# Reading a minibinder's interface with ribosomal protein eS17

The target is small ribosomal subunit protein eS17 from Pyrobaculum arsenaticum.

Target sequence: MGRVKPKYIKSLAEKLLETYPDRFTDSFEENKKAVAELAEIPSKTVRNKVAGYITRLIKRRKAQEKAETAA

Starting minibinder: PQKVNIVDILMDYAQDPDESEFFIADILADDDDEITYAFLKGLRALILRNMKKYAKDKKKMKILIKALKLVERAMRLVKKQMKRRALSHHKHQ

This is the structural model for those sequences.
């Protein structure tokens, strides 16, 4: 329960995915570069947290899609 | 294409008292006060830049002023937390 992401991290990540849905992958390293390119956020730490949340959302969606297809 | 800008998110938060308090709570919940304070300083600088950019837009300027006040309040509260934690650390010597 201790990993609740701050709302501003979630808001930035969700806006990025909404605005640029094809620019993000399941690779954290690729997503870090994309966030730095596509968002104006004044902290590397915050950018990395946003990229991490994006990466987790994509991996979760892919896992759900795979589970639904295999079921 | 326009970059996703954290200042726009802050402007939305600053117009809603509940969202403003959630932002403050999120900021104060972070354990790394030095990184958090540096982030807030960066936010303040971005808001000031936006105030220069939109100096003639009275509607947006009013909202930017609210966002600036929100960030400056967060900065003051983080400074108080840093001082409180520093004193607590010293007492454990």
């Amino acid at each position: 329960m201790g990993r609740v992401k701050p709302k501003y991290i979630k808001s930035l990540a969700e806006k990025l995915l909404e605005t640029y849905p094809d620019r993000f992958t399941d690779s954290f390293e690729e997503n870090k570069k994309a966030v730095a390119e596509l968002a104006e956020i004044p902290s590397k730490t915050v950018r990395n947290k946003v990229a991490g949340y994006i990466t987790r959302l994509i991996k979760r969606r892919k896992a759900q899609e795979k589970a639904e297809t295999a079921a | 294409p326009q970059k996703v800008n954290i200042v726009d998110i802050l402007m939305d938060y600053a117009q809603d008292p509940d969202e403003s308090e959630f932002f403050i709570a999120d900021i104060l919940a972070d354990d790394d006060d030095e990184i958090t304070y540096a982030f807030l300083k960066g936010l303040r600088a971005l808001i000031l830049r936006n105030m220069k950019k939109y100096a003639k837009d009275k509607k947006k300027m009013k909202i930017l002023i609210k966002a600036l006040k929100l960030v400056e309040r967060a900065m003051r509260l983080v400074k108080k937390q840093m001082k409180r934690r520093a004193l607590s650390h010293h007492k454990h010597q």

Every structure and every effect on binding described here is a computational prediction, with nothing measured in the lab.

## The N-terminal loop and its neighbours

Would the binder edits V4Y and D26L help or hurt, compared with the starting design as our reference?

Prediction: Hurt, badly. In the binder's N-terminal loop, Y4 keeps valine's contacts and adds target Y20, but neighbouring N5 and I6 lose their hydrogen bonds to target E40. On helix 2, leucine cannot make aspartate's hydrogen bond to the target's K7 backbone. Either edit could be responsible.

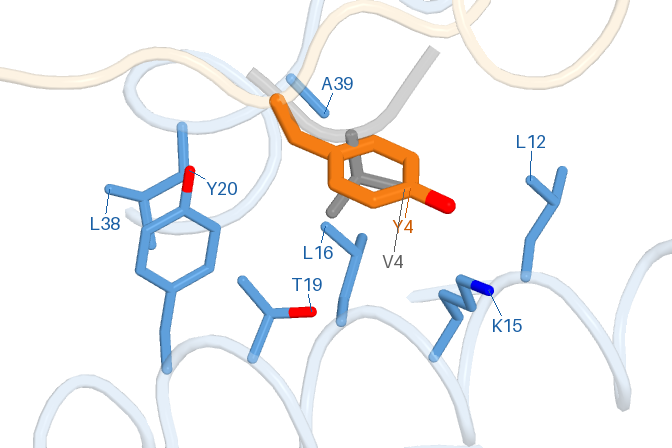
V4Y beside target K15, L16 and Y20, with the old side chain gray, the new one orange and target residues blue. These views use one predicted model apiece and draw its polar contacts as dashes; the description keeps to bonds found in a majority of the models.

With K3L, would the binder hold the target more firmly?

Prediction: No, about as firmly as before. Like lysine, this loop leucine rests against target L38 and A39, and it also reaches E40. Meanwhile, binder L46 and R49 lose their contacts. The reference stays.

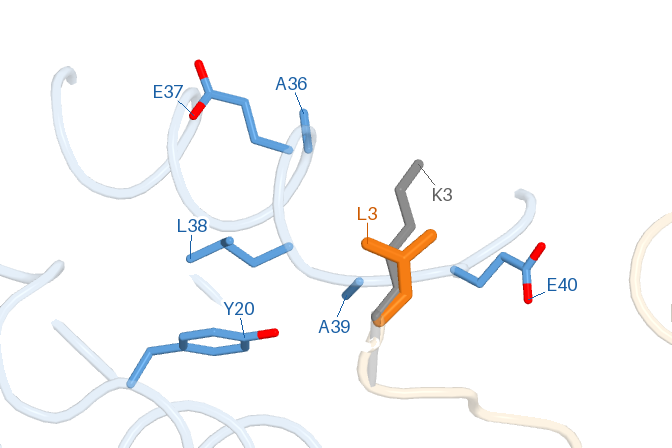
K3L beside target L38, A39 and E40.

Is binding stronger or weaker with N5S and I9V?

Prediction: Stronger. In the loop, S5 keeps the hydrogen bond to target E40 and also nestles against it. On helix 1, V9 adds target K15 to its contacts with S11 and L12, while binder D12 gains a salt bridge to K15. Smaller side chains may let this stretch settle closer, though neither edit can take the credit alone. This variant becomes the reference.

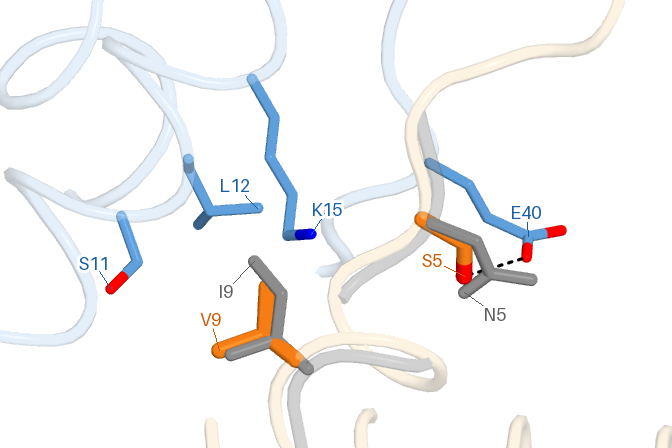
I9V and N5S with target S11, L12, K15 and E40.

What's the verdict on P1N?

Prediction: Neutral, with binding unchanged. The binder's first residue only grazes target Y20, whether proline or asparagine. Binder D12 loses its salt bridge at no evident cost. The edit is not kept.

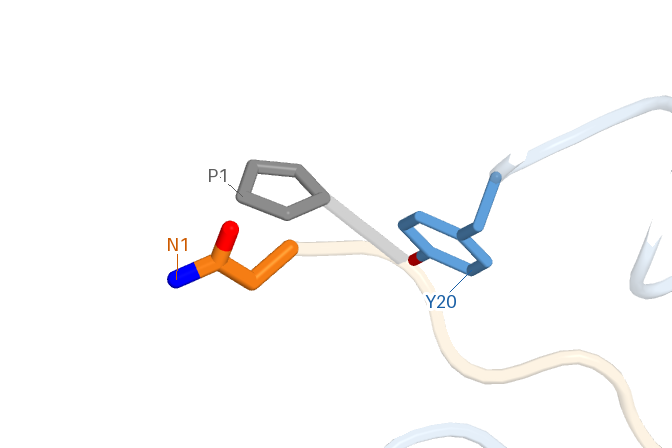
P1N near target Y20.

Is K3L with D30E an improvement or a regression?

Prediction: Neither; it performs on par. L3 trades target A39 for E40. In the loop after helix 2, the longer E30 keeps the salt bridge to target K49 and adds a hydrogen bond to target Y8. These extra contacts bring no clear benefit, and the reference stands.

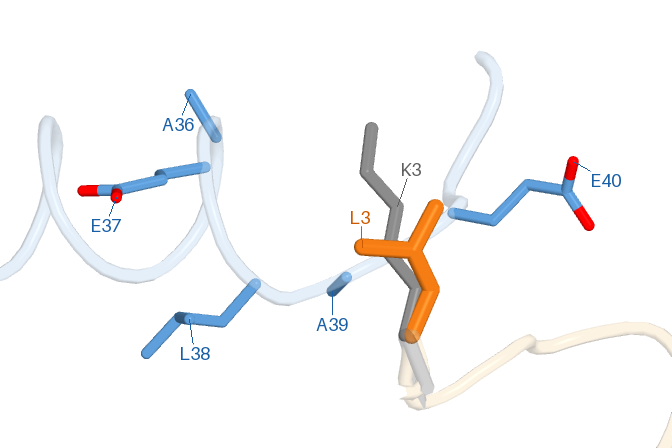
K3L alongside target L38, A39 and E40.

Would K3I and V4S help or hurt the interaction?

Prediction: Hurt, by a wide margin. Binder V4 sits against target K15, L16 and T19 while its backbone pairs with L38 and E40. Serine gives all that up for a hydrogen bond to E40, and I3 shifts to target T19 and Y20. Losing a hydrophobic anchor plausibly rearranges the loop, although K3I may contribute. Both edits are dropped.

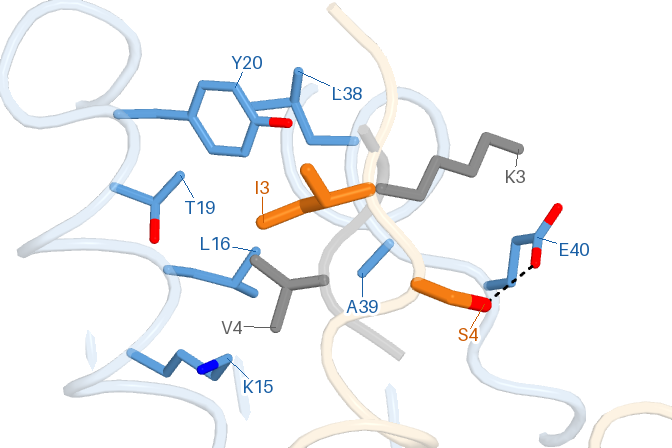
V4S and K3I among target K15, L16, T19, Y20 and E40.

Would V4W and L43W give the binder a firmer hold?

Prediction: No, a far weaker one. In the reference, V4 lies against the target's K15, L16 and T19, and L43 on helix 3 meets target P42. The variant cannot be placed reliably on the target, so its contacts are unknown. Tryptophan may be too bulky at either site, and neither is kept.

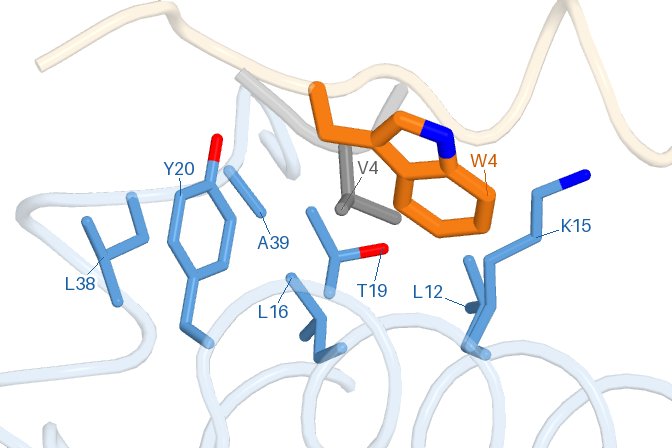
V4W with target K15, L16 and T19.

## The helices and flanking loops

Stronger or weaker: which describes binding with F22Q?

Prediction: Stronger. On helix 2, phenylalanine makes no lasting contact with the target, whereas glutamine lies against target K7. A flexible, polar side chain probably suits that charged neighbour better than an aromatic ring does. This single edit joins the reference.

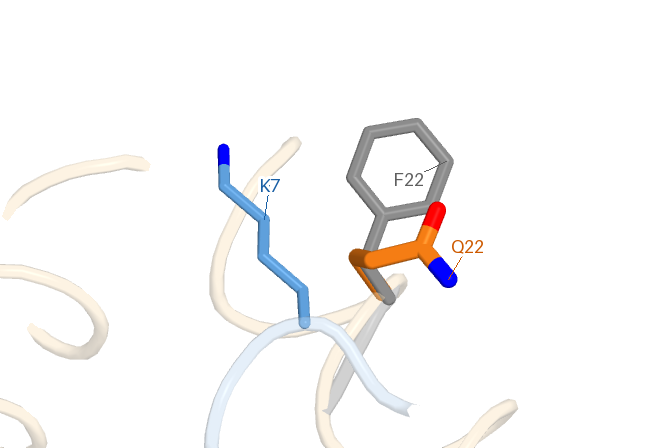
F22Q beside target K7.

What's the verdict on K3L and D30E, now that Q22 is present?

Prediction: Neutral. Again L3 reaches target E40, and E30 hydrogen bonds to target Y8 while retaining its bridge to K49. Either acid seems adequate at position 30. The reference is unchanged.

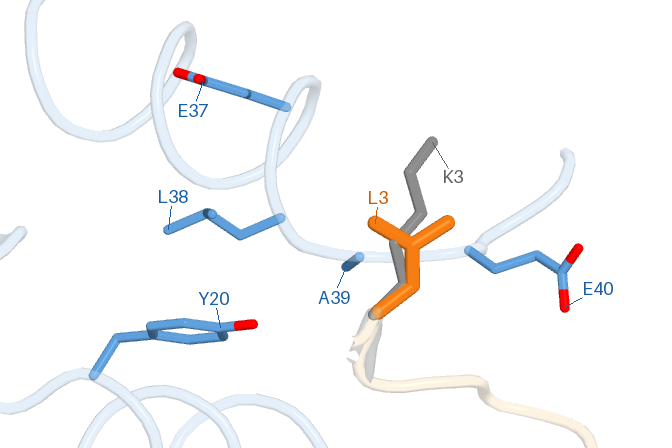
K3L near target L38 and E40.

Is I35E an improvement or a regression?

Prediction: Neither. On helix 3, glutamate preserves isoleucine's contact with target T45 and adds a hydrogen bond, while binder L43 slips off target P42. The cost of pulling water away from a carboxylate may cancel the new bond's value. I35 stays.

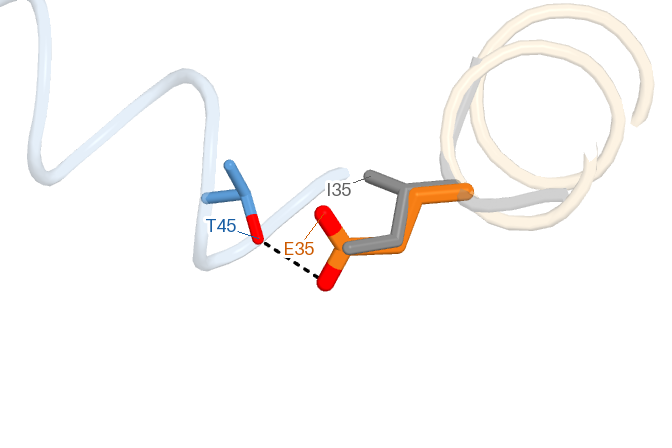
I35E beside target T45.

Would Y13A and E19A help or hurt?

Prediction: Neither, really. Y13 on helix 1 leans on target Y8 and hydrogen bonds to S11 and the backbone of K7 and Y8. E19 on helix 2 forms a salt bridge with target K7. The alanines lose all of this, while binder V9 picks up target Y8. The lost contacts apparently matter less than they look, but the variant is not adopted.

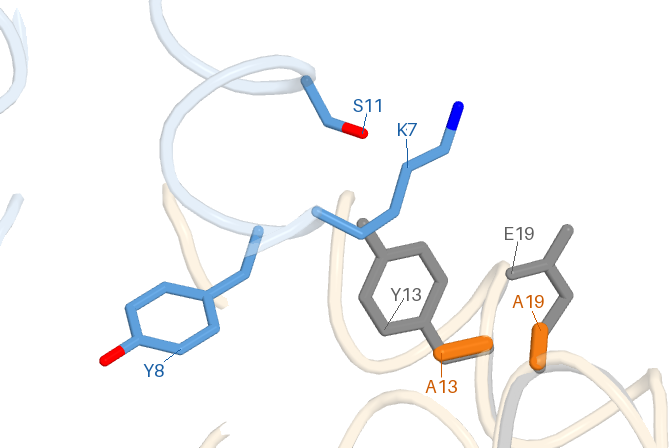
Y13A and E19A with target K7, Y8 and S11.

With Q2G and I35E, would the binder hold on more firmly?

Prediction: No, about as firmly as the reference. Loop position 2 bonds to target Y20 through its backbone, which glycine can do too. Binder P1 gains contacts with target T19 and Y20, and E35 again hydrogen bonds to target T45. The pair is not carried forward.

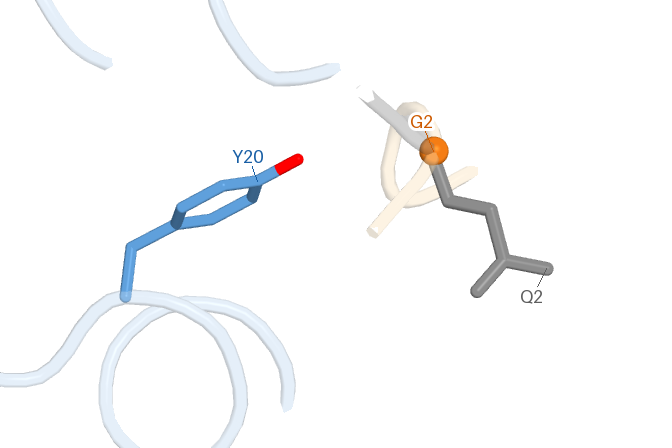
Q2G near target Y20.

Is binding stronger or weaker with Q2G and Y13M?

Prediction: Neither; about equal. G2 keeps its backbone bond to target Y20, and P1 again settles nearby. Methionine touches target K7 and Y8 without tyrosine's hydrogen bonds, another hint that those bonds are dispensable. The reference holds.

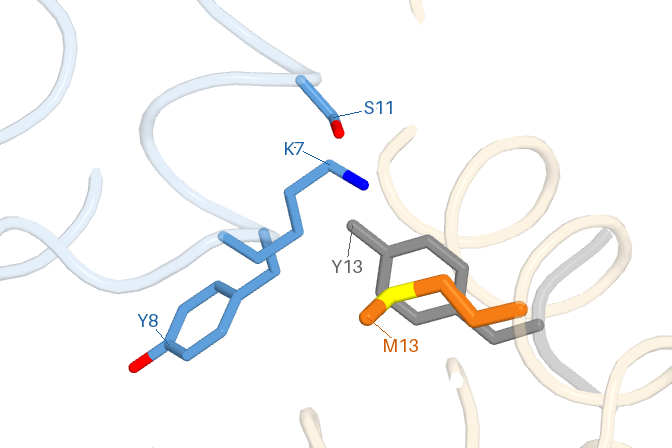
Y13M beside target K7, Y8 and S11.

## Around target Y20, E40 and P42

What's the verdict on Y13D with L46I?

Prediction: Unfavourable, with weaker binding. On helix 3, I46 meets target E40 and P42 just as leucine does, while D13 loses tyrosine's contacts. Alanine loses those too without a penalty, so the loss alone explains little. Aspartate's charge or low helix propensity could matter, as could isoleucine's branching. Both edits are discarded.

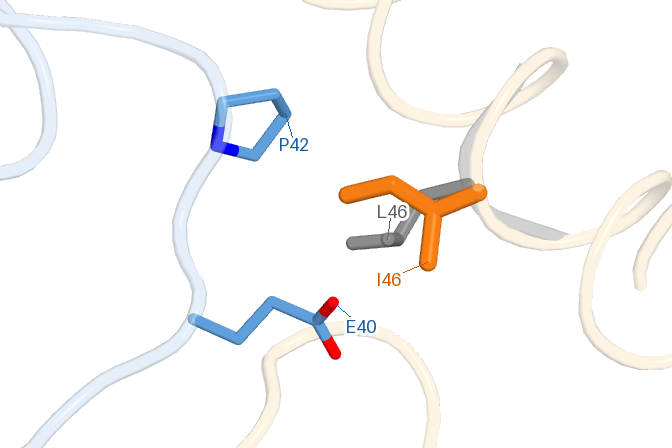
L46I beside target E40 and P42.

Is Q2Y with S5N an improvement or a regression?

Prediction: A regression. Y2 retains the backbone bond to target Y20. N5 still hydrogen bonds to target E40 but loses serine's snug fit, and binder R49 regains a salt bridge to E40. This is consistent with a preference for serine at position 5, though Q2Y may share the blame. The reference stays.

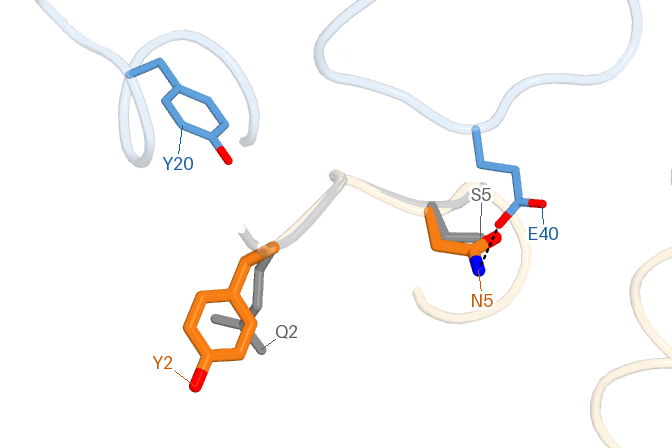
S5N and Q2Y with target E40 and Y20.

Would Q2G and L43T make the binder hold more firmly?

Prediction: Yes, slightly. G2 preserves the backbone bond to target Y20, and binder P1 now rests on Y20 and hydrogen bonds to it. The smaller T43 only brushes target P42. Similar P1 contacts appear in the neutral Q2G variants, so the source of this small gain is unclear. Both edits enter the reference.

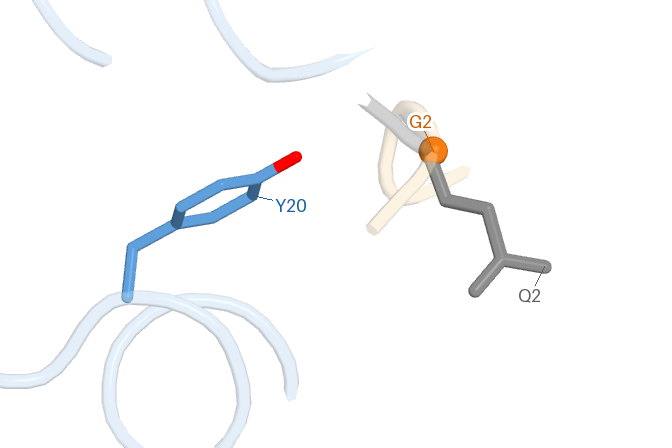
Q2G beside target Y20.

Stronger or weaker: where do K3P and T43L leave binding?

Prediction: About equal. Proline largely gives up lysine's contacts with target L38 and A39, while leucine restores the contact with target P42. The effects may offset each other, or both may be small. Neither edit is kept.

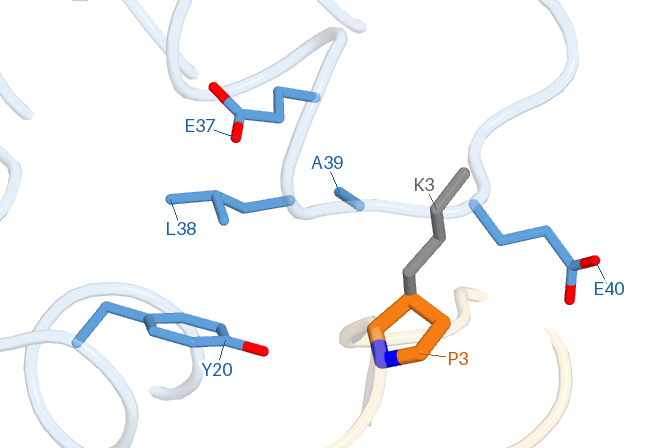
K3P near target Y20, L38 and A39.

What's the verdict on G2E with K3P?

Prediction: Neutral, with binding much the same. E2 maintains the backbone bond to target Y20, and P3 touches target A39 but leaves L38. Side chain identity seems to matter little at these two loop positions. The reference remains.

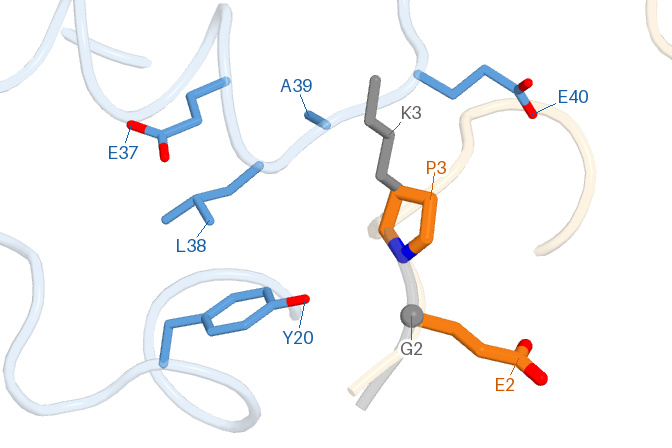
K3P and G2E with target Y20, L38 and A39.

## Around target P6, K7 and Y8

Is Y13L with D26Y an improvement or a regression?

Prediction: A regression. L13 touches target K7 and Y8, much as the tolerated methionine does. Y26 loses aspartate's hydrogen bond to the target's K7 backbone and lies along target V4, K5 and P6 instead. Binder Q22, I27 and I35 also lose contacts. D26Y is the likelier cause, though it is not tested alone, and the variant is set aside.

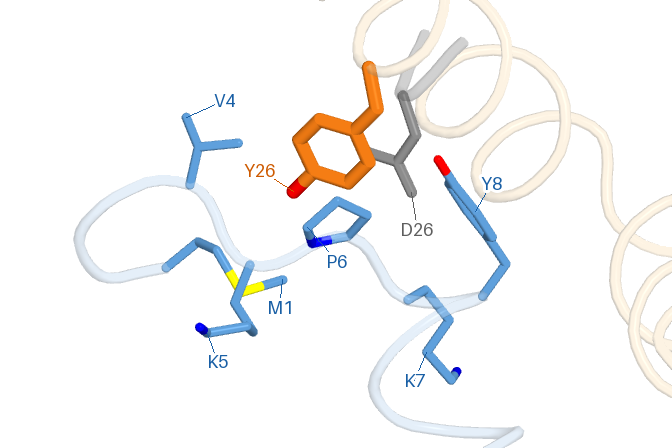
D26Y among target V4, K5, P6, K7 and Y8.

## The whole interface

The best design overall carries Q2G, N5S, I9V, F22Q and L43T. It is predicted to bind far better than the start, with a confidently modelled interface.

Final sequence: PGKVSIVDVLMDYAQDPDESEQFIADILADDDDEITYAFLKGTRALILRNMKKYAKDKKKMKILIKALKLVERAMRLVKKQMKRRALSHHKHQ

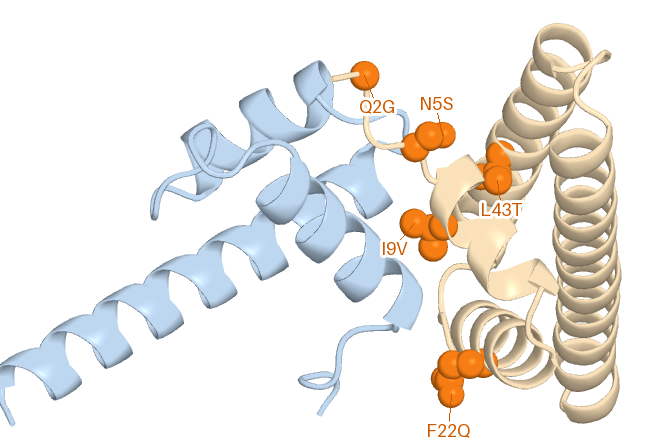
The final complex, with the target pale blue, the binder pale orange and side chains that differ from the start as orange spheres.

So what does eS17 want from a binder? The predictions favour an N-terminal stretch whose backbone pairs with target L38 and E40, with a compact hydrophobic valine at binder position 4. They also favour aspartate at 26, which accepts a hydrogen bond from the target's K7 backbone. Every variant replacing either residue fares worse, although each carries a second edit.

Small side chains at binder positions 5 and 9, serine and valine, are favoured as a pair. The cleanest evidence is for polar glutamine over phenylalanine at 22, beside target K7. Binder I6 covers target L12, while F23, I27 and F39 gather around target Y8. These look like the hydrophobic foundation of the interface, but no variant tests them.

Binder positions 1, 2, 3, 19, 30 and 35 appear more forgiving, and extra hydrogen bonds at 30 and 35 bring no predicted gain. Position 13 tolerates alanine or methionine, and 43 takes leucine or threonine. The predictions argue against aromatic residues or serine at 4, leucine or tyrosine at 26, and the pairings of Y13D with L46I and Q2Y with S5N.